# Mutational analysis of a minibinder against a PsbP C-terminal domain-containing protein

The starting design is a 75-residue minibinder modelled against a PsbP C-terminal domain-containing protein from Planctomycetaceae.

Target sequence: MSSRIWLLLITLVVATGCESRPSAPVLSDAPVYQNDQAGFRFRVPDGWLQTASTYLPPGELESERFVVRYQMRSPEQGANLQVLAVNDAPGLDLAEHHAGPSFRVDRWKPQAEPEALEIGGADGVRLVYSGRIGKREMTKEIVAFRRDDGRVYSFVGLFWSTDEKARQQIRRAVESIVWRG

Starting design: MNELGINKDDFTEEQIKALKELRKRVGKKPGILDIVYIKKEDVDKFIKEEGLGDTPKAVIPSANPDYAFLFILRQ

Predicted complex (target, then binder):
């Protein structure tokens, strides 16, 4: 069985009998990441390097299960966008969860109150933190979505706090998210 | 911490073939598979800058003719 991965163009599809990808122009300047299992797609920032990582256990590939870390990074200044998923649970405090250790920072300092927003058919929350990596003040900006599959999907941006270009590239990527119902 | 889940059905037939060939070369040992989506013109530079000369890897075409998938098997 082959999988359709990220090359699907966003298109309007008539509910009955139409092709999922009619002869529409290919998006030549910005790749689209699509994850059918998680039910979303979004536009990767132009020129950013996409990487997915998974553990491969010993043995035959056919019996293997994969856990994937998906991230992309800016070629110029090492800005990063990761997509993470955790199981949702009663009492999961997203602001406290994302203030914890990541990117070699032990504790991220909140920079704003959580901001509710809606993107691509799903309700989310924006969380903004600062931290120091080496000599650089960094911003970690997350948009997290609690989904009906019982998971929380977090789009975690990391960039130098003065890197307005990376901030806007990450925001545009997150704003391009489309969720399947 | 927790990450997006995928399974074998999320790979194309060409990607599965390439991964099977890579694993034959290393004896099907456990490891980390990195998949990098990258412009074809940048593949050699990326391999050099990341120090991957001796690391098992494969370049697989993508539907976008300017890009490829670079599979990297790390132990």
């Amino acid at each position: 069985m082959s999988s359709r991965i990220w090359l699907l163009l966003i298109t309007l599809v008539v509910a009955t009998g139409c092709e999922s990808r009619p002869s529409a122009p290919v998006l030549s300047d910005a790749p689209v990441y699509q994850n059918d299992q998680a039910g979303f797609r979004f536009r990767v920032p132009d020129g950013w390097l996409q990487t997915a990582s998974t553990y491969l256990p010993p043995g035959e590939l056919e019996s293997e299960r994969f856990v994937v870390r998906y991230q992309m990074r800016s070629p110029e200044q090492g800005a990063n966008l990761q997509v993470l998923a955790v199981n949702d649970a009663p009492g999961l405090d997203l602001a406290e969860h994302h203030a914890g250790p990541s990117f070699r920072v032990d504790r991220w300092k909140p920079q704003a109150e959580p901001e509710a927003l809606e993107i691509g058919g799903a309700d989310g929350v924006r969380l903004v933190y600062s931290g120091r990596i080496g000599k650089r003040e960094m911003t970690k900006e997350i948009v997290a979505f609690r989904r009906d599959d019982g998971r929380v999907y977090s789009f975690v941006g990391l960039f130098w706090s003065t890197d307005e270009k990376a901030r806007q590239q990450i925001r545009r990527a997150v704003e391009s998210i489309v969720w399947r119902g | 911490m927790n990450e997006l889940g995928i399974n074998k059905d999320d790979f194309t037939e060409e990607q599965i073939k390439a991964l099977k060939e890579l694993r034959k070369r290393v004896g099907k040992k456990p490891g980390i598979l990195d998949i990098v989506y990258i412009k074809k013109e940048d593949v050699d530079k990326f391999i050099k800058e990341e120090g991957l000369g001796d690391t098992p890897k494969a370049v697989i075409p993508s539907a976008n003719p300017d890009y490829a998938f670079l599979f990297i098997l790390r132990q």

The binder grips the target with two extended segments. Its second strand, G31 to I38, runs along target residues L49 to L56, forming backbone hydrogen bonds. Its N-terminal segment pairs with target F66 and V68 and places L4 among target F40, V83 and Y153. Binder R23 and K28 hold the target loop at P57 to E60.

All structures and binding outcomes here are computational estimates, and none has been measured. Each mutant is compared with the template, the best design up to that point. Target residues are labelled as such; all others belong to the binder.

## I6W + I38W

The predicted effect is, in a word, worse, and by a wide margin. In the template, I6 lies against target F66 and V68, and I38 against target L49. The mutant cannot be placed reliably on the target. Tryptophan may be too bulky at either site, but the two mutations cannot be separated.

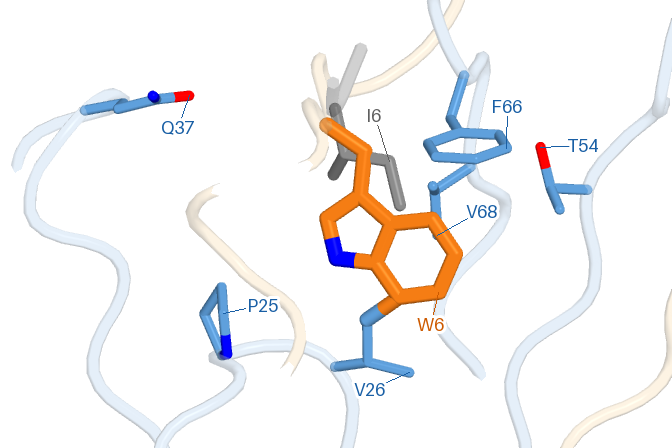
I6W near target F66 and V68, with the old side chain in gray, the new one in orange and target residues in blue. Only one of the repeated predictions is pictured each time, with dashes for its possible hydrogen bonds; a bond that most other predictions lack is treated as absent in the text.

## I16V + Y37H

The computed consequence for complex formation is a loss. Position 16 has no persistent target contact before or after. H37 keeps the backbone hydrogen bond to target Q50 but loses the tyrosine's packing with target P31 and Q50, and the binder shifts. The smaller ring is a plausible cause, although I16V could also affect the binder's own helix.

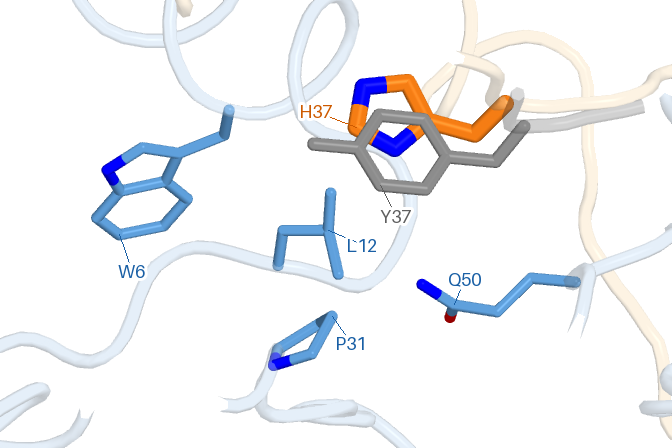
Y37H beside target P31 and Q50.

## L19W

This mutant should bind less avidly than the template. L19, in the first helix, rests on target L61, whereas W19 meets target L56. The binder repositions, and E3 loses its packing with target V67, V68 and R69. The large indole appears to be accommodated at a cost elsewhere in the interface.

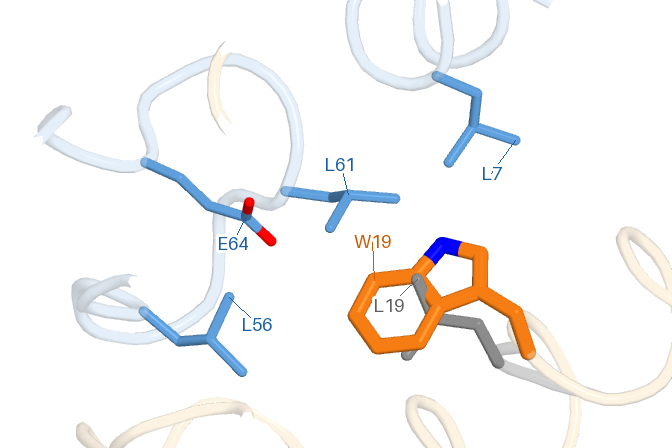
L19W near target L56 and L61, with the old binder superimposed on the new pose.

## G5E

G5E is expected to strengthen binding greatly. G5, in the N-terminal loop, only grazes target Q37 and F66. E5 forms salt bridges with target R65 and R151, and its backbone hydrogen-bonds to target N35. A carboxylate between two arginines probably supplies charge pairing that glycine cannot, and replacing glycine may also steady the loop. This mutant becomes the template.

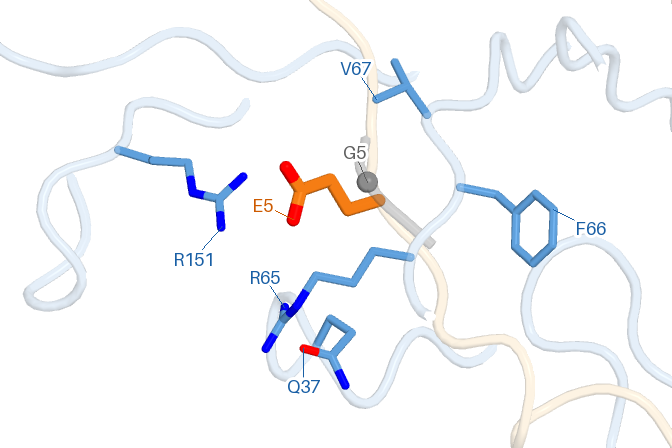
G5E with target R65, F66 and R151.

## R23I + P30F

In short, the prediction is much worse. R23 hydrogen-bonds to the backbone of target P57 and G59 and lies against target L56 and L61, while P30 nestles against target Y55, P57 and P58. No dependable binding mode emerges for the mutant. Isoleucine cannot donate those hydrogen bonds, and phenylalanine removes proline's backbone constraint, so either could be responsible.

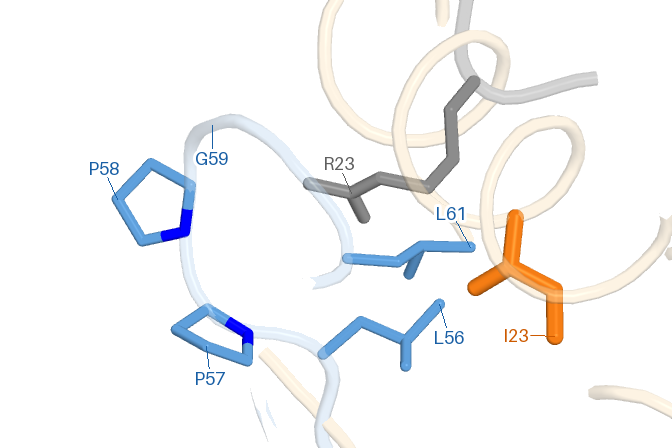
R23I near target L56, P57 and G59, with the mutant superimposed on the earlier design's pose.

## D34S

For complex formation, the model indicates a loss. D34, in the second strand, hydrogen-bonds to target S53, whereas S34 makes only marginal contact with target A52 and S53. The binder moves, and P30 loses contact with target P57. Serine is polar but presumably too short to maintain the bond.

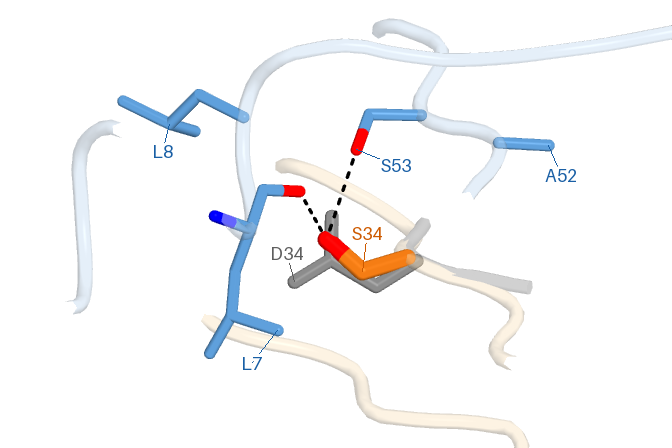
D34S beside target A52 and S53.

## L33F + A63E

The double mutant should bind far less avidly than the template. F33 retains leucine's contacts with target T54 and L56. A63, in a loop, touches and hydrogen-bonds to target D29, and E63 loses both interactions, possibly through repulsion between carboxylates. K8 and R23 also lose contacts with target L61. Neither mutation is isolated as the cause.

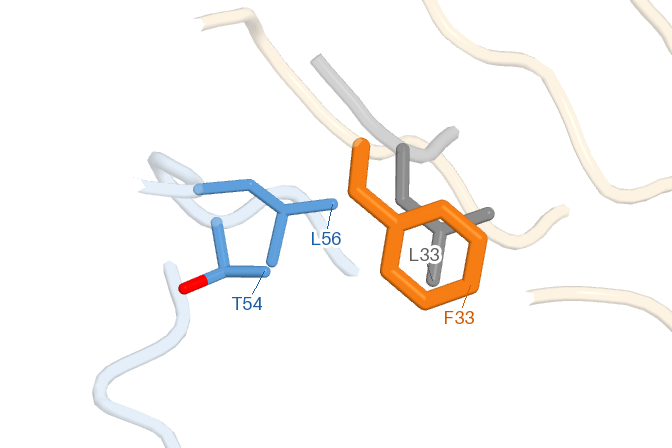
L33F against target T54 and L56.

## R23K

R23K is predicted to strengthen binding. Lysine preserves the hydrogen bonds to the backbone of target P57 and G59 and the packing with target L56, while giving up contact with target L61. Its amine suits the loop's carbonyl oxygens, but no new contact explains the advantage over arginine. R23K is carried forward.

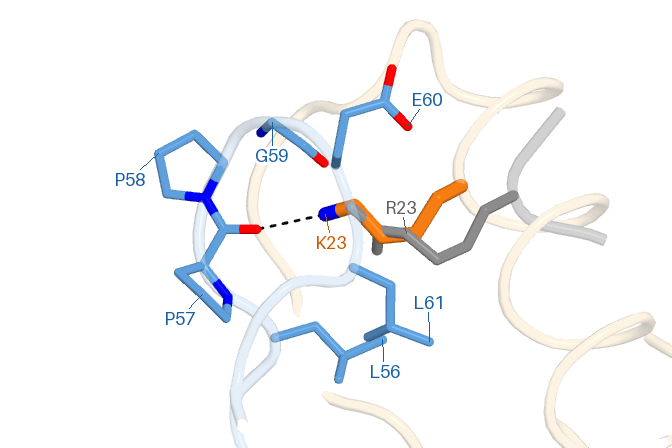
R23K at the target segment from L56 to L61.

## L4F

The one-word forecast for L4F is worse. Phenylalanine keeps leucine's contacts with target F40, V83 and Y153 and adds target N35, L84 and A85. However, N2 leaves target V86, and N7 loses a hydrogen bond to target Q37. The ring may overfill this hydrophobic site and displace its neighbours.

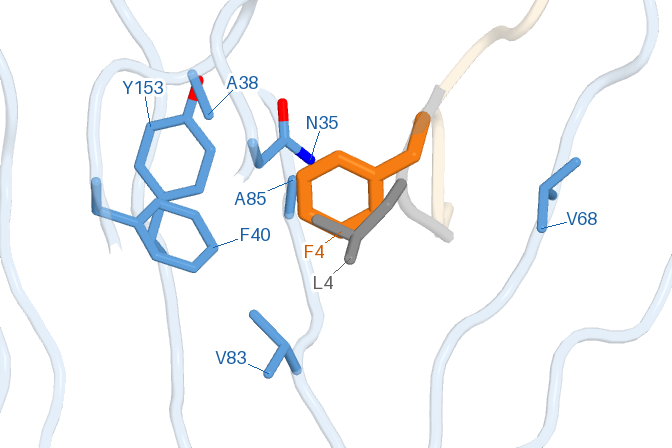
L4F among target F40, V83, A85 and Y153.

## E3F

The modelled consequence for complex formation is essentially nil. F3 loses the salt bridge to target R69 but keeps the packing with target V67, V68 and R69 and the backbone hydrogen bonds to target A85 and R151. The charge seems dispensable in this pose, or the ring compensates for it. The template keeps E3.

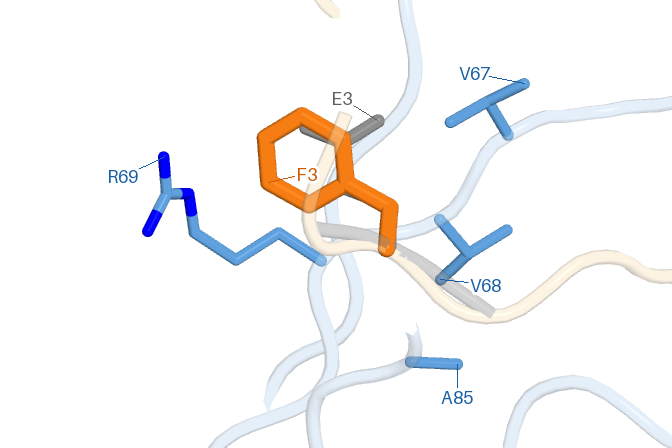
E3F beside target V67, V68 and R69.

## I6Y + I16F

This mutant is expected to bind far less avidly than the template. Y6 reaches target P25 and V26 and adds hydrogen bonds to target P25, Y33 and N35. F16 touches target L61, as I16 does in the current template. Meanwhile, L4 loses target F40, and K8 loses its backbone pairing with target E64. Added bulk at either position may disturb the N-terminal segment more than the new bonds help.

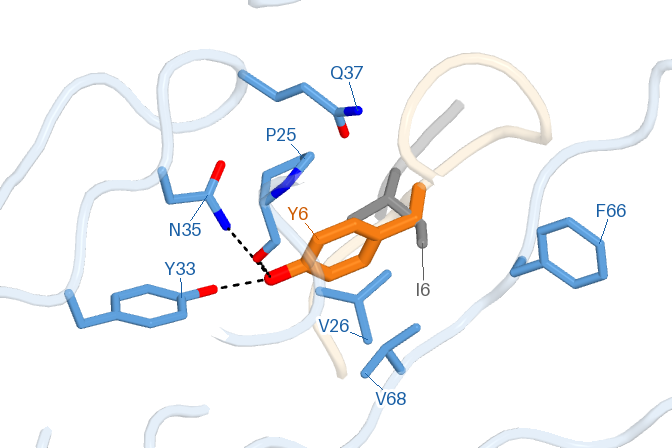
I6Y with target P25, Y33, N35 and F66.

## L33T

The prediction is that L33T weakens binding severely. L33 pairs with the backbone of target T54 and covers target T54 and L56, but the threonine mutant has no well-defined placement. Although threonine generally suits strands, it is shorter and more polar, which suggests that hydrophobic cover here is central to the interface.

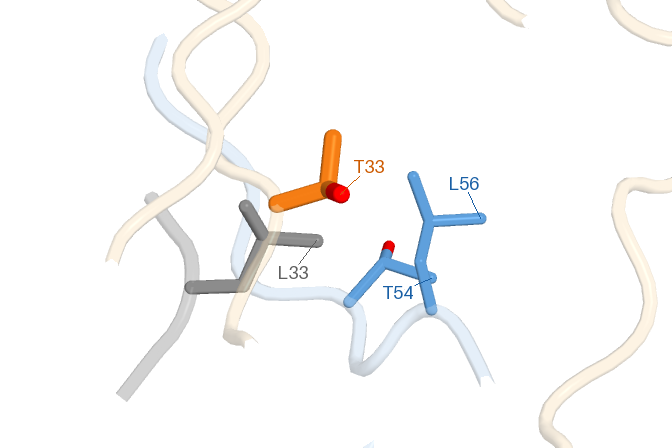
L33T near target T54 and L56.

## F69Q

Put briefly, F69Q is predicted to be worse. F69, in the fourth strand, lies against target L27, whereas Q69 only brushes target L27 and D29. The polar amide is probably a poor substitute for an aromatic face against leucine.

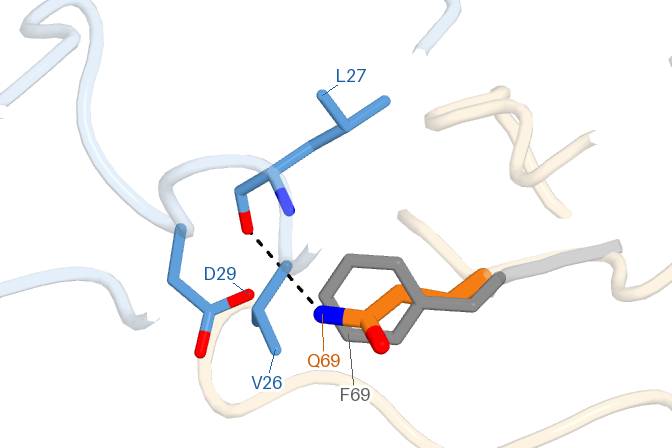
F69Q near target L27 and D29.

## F11V

Complex formation shows a large computed loss. The loop residue F11 spans target P25, V26 and F66, while V11 reaches only target F66. L19 gains contact with that residue, but I6 loses it, and K23 leaves target L56. Valine appears too small to hold this hydrophobic cluster together.

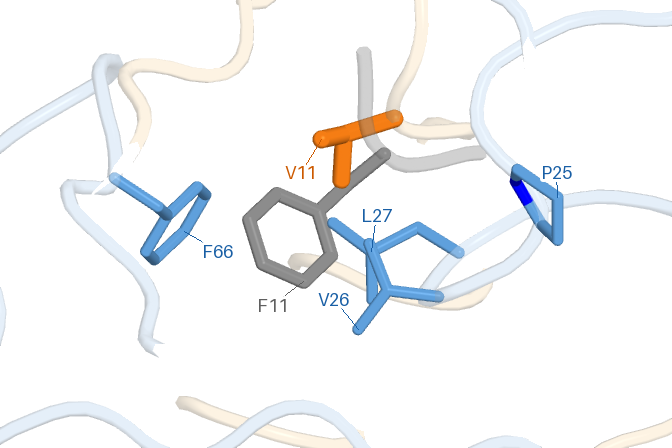
F11V with target P25, V26 and F66.

## K8T + D9L

The double mutant should bind more avidly than the template. K8 pairs with the backbone of target E64 and touches target F66, whereas T8 lies against target R65 and V67. D9 has no lasting contact, but L9 meets target V26 and V68 and pairs with the backbone of target F66.

The pose changes, with the N-terminal segment sliding by three residues. L9 takes over the former role of I6, I6 takes the place of L4 near target V83 and Y153, and L4 moves to target A85 and V86. Replacing a charge with leucine plausibly favors this register, although neither mutation is tested alone. Both enter the template.

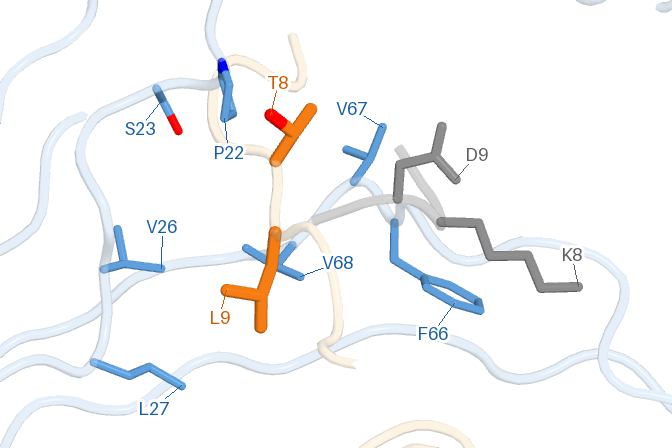
K8T + D9L near target V26, F66, V67 and V68, with the old binder superimposed on the new pose.

## G31V

G31V is expected to leave binding about unchanged. At the start of the second strand, valine keeps the backbone hydrogen bond to target L56 and adds side-chain contact with it. K28 loses its interactions with target G59 and E60, so gain and loss may cancel. The template keeps G31.

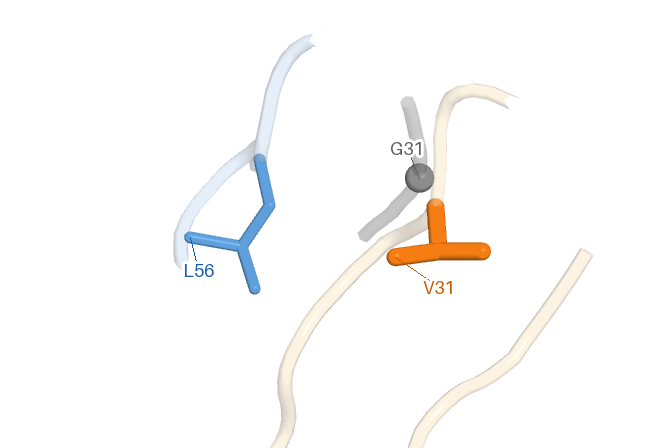
G31V beside target L56.

## G31Y

The predicted verdict on G31Y is much worse. The backbone bond to target L56 survives, but tyrosine adds no packing, and K28 again leaves target G59 and E60. Because G31V tolerates the same loss, K28 alone cannot explain the result. The site may simply lack room for a large ring.

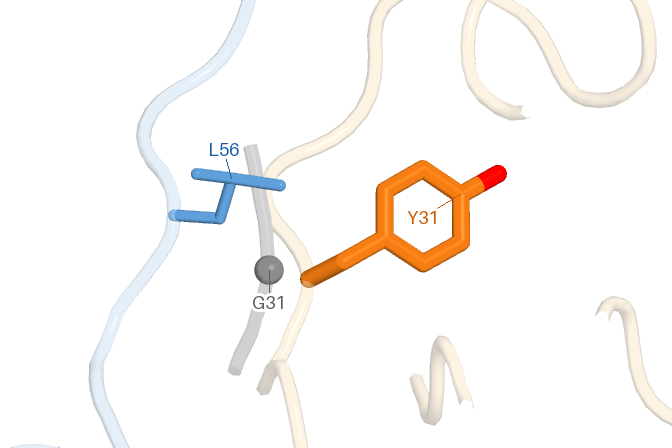
G31Y beside target L56.

## T8L

The estimated effect on complex formation is a loss. L8 retains threonine's contacts with target R65 and V67 and adds target A24, while N64 loses contact with target D29. These changes do not clearly explain the outcome. Threonine's branched side chain may better support the extended strand.

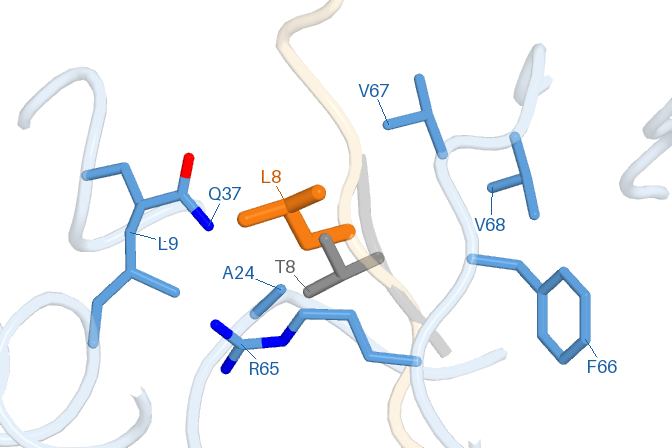
T8L with target A24, R65 and V67.

## Final design

The best design overall is G5E + K8T + D9L + R23K. It is predicted to bind far better than the starting design, with a confidently modelled interface.

Final sequence: MNELEINTLDFTEEQIKALKELKKRVGKKPGILDIVYIKKEDVDKFIKEEGLGDTPKAVIPSANPDYAFLFILRQ

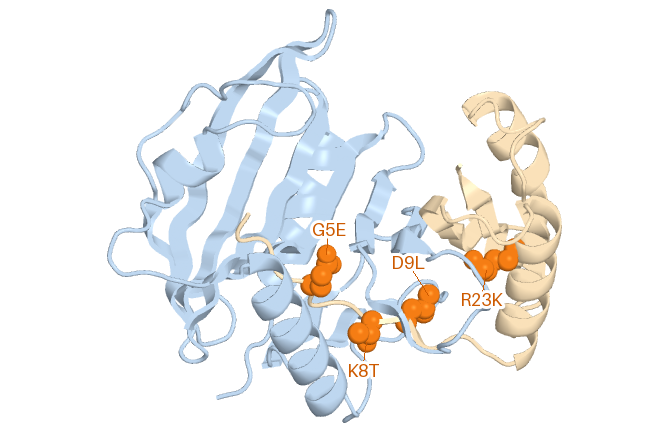
The final complex, with the target in pale blue, the binder in pale orange and side chains that differ from the start as orange spheres.

## What the target wants from a binder

The predictions favor backbone pairing along two stretches of the target. Along target Q50 to L56, binder positions 31, 33, 35 and 37 supply the hydrogen bonds. The preferred side chains are glycine or valine at 31, leucine at 33 to cover target T54 and L56, and aspartate at 34 to reach target S53. The intervening target loop is held by K23, whose amine bonds to the backbone of target P57 and G59, with L19 resting on target L56 and L61.

Along target E64 to V68, the favored register pairs N7, L9 and F11 with the target backbone. It puts aliphatic side chains at 6 and 9, threonine at 8 and a large hydrophobic residue at 11, beside target F66. F69 adds aromatic cover for target L27. Acidic residues complement the nearby arginines, but the pairing depends on register: E5 bridges target R65 and R151 before the shift, whereas in the final design D10 pairs with target R65 and E5 lies against target V67.

The predictions argue against shrinking hydrophobic anchors or making them polar, as at 11, 33 and 69, and against large rings at 4, 19 and 31. Several of these preferences come from the earlier register and may not carry over. Additional contacts are no guarantee of a predicted gain, particularly when they displace the ones already holding the binder in place.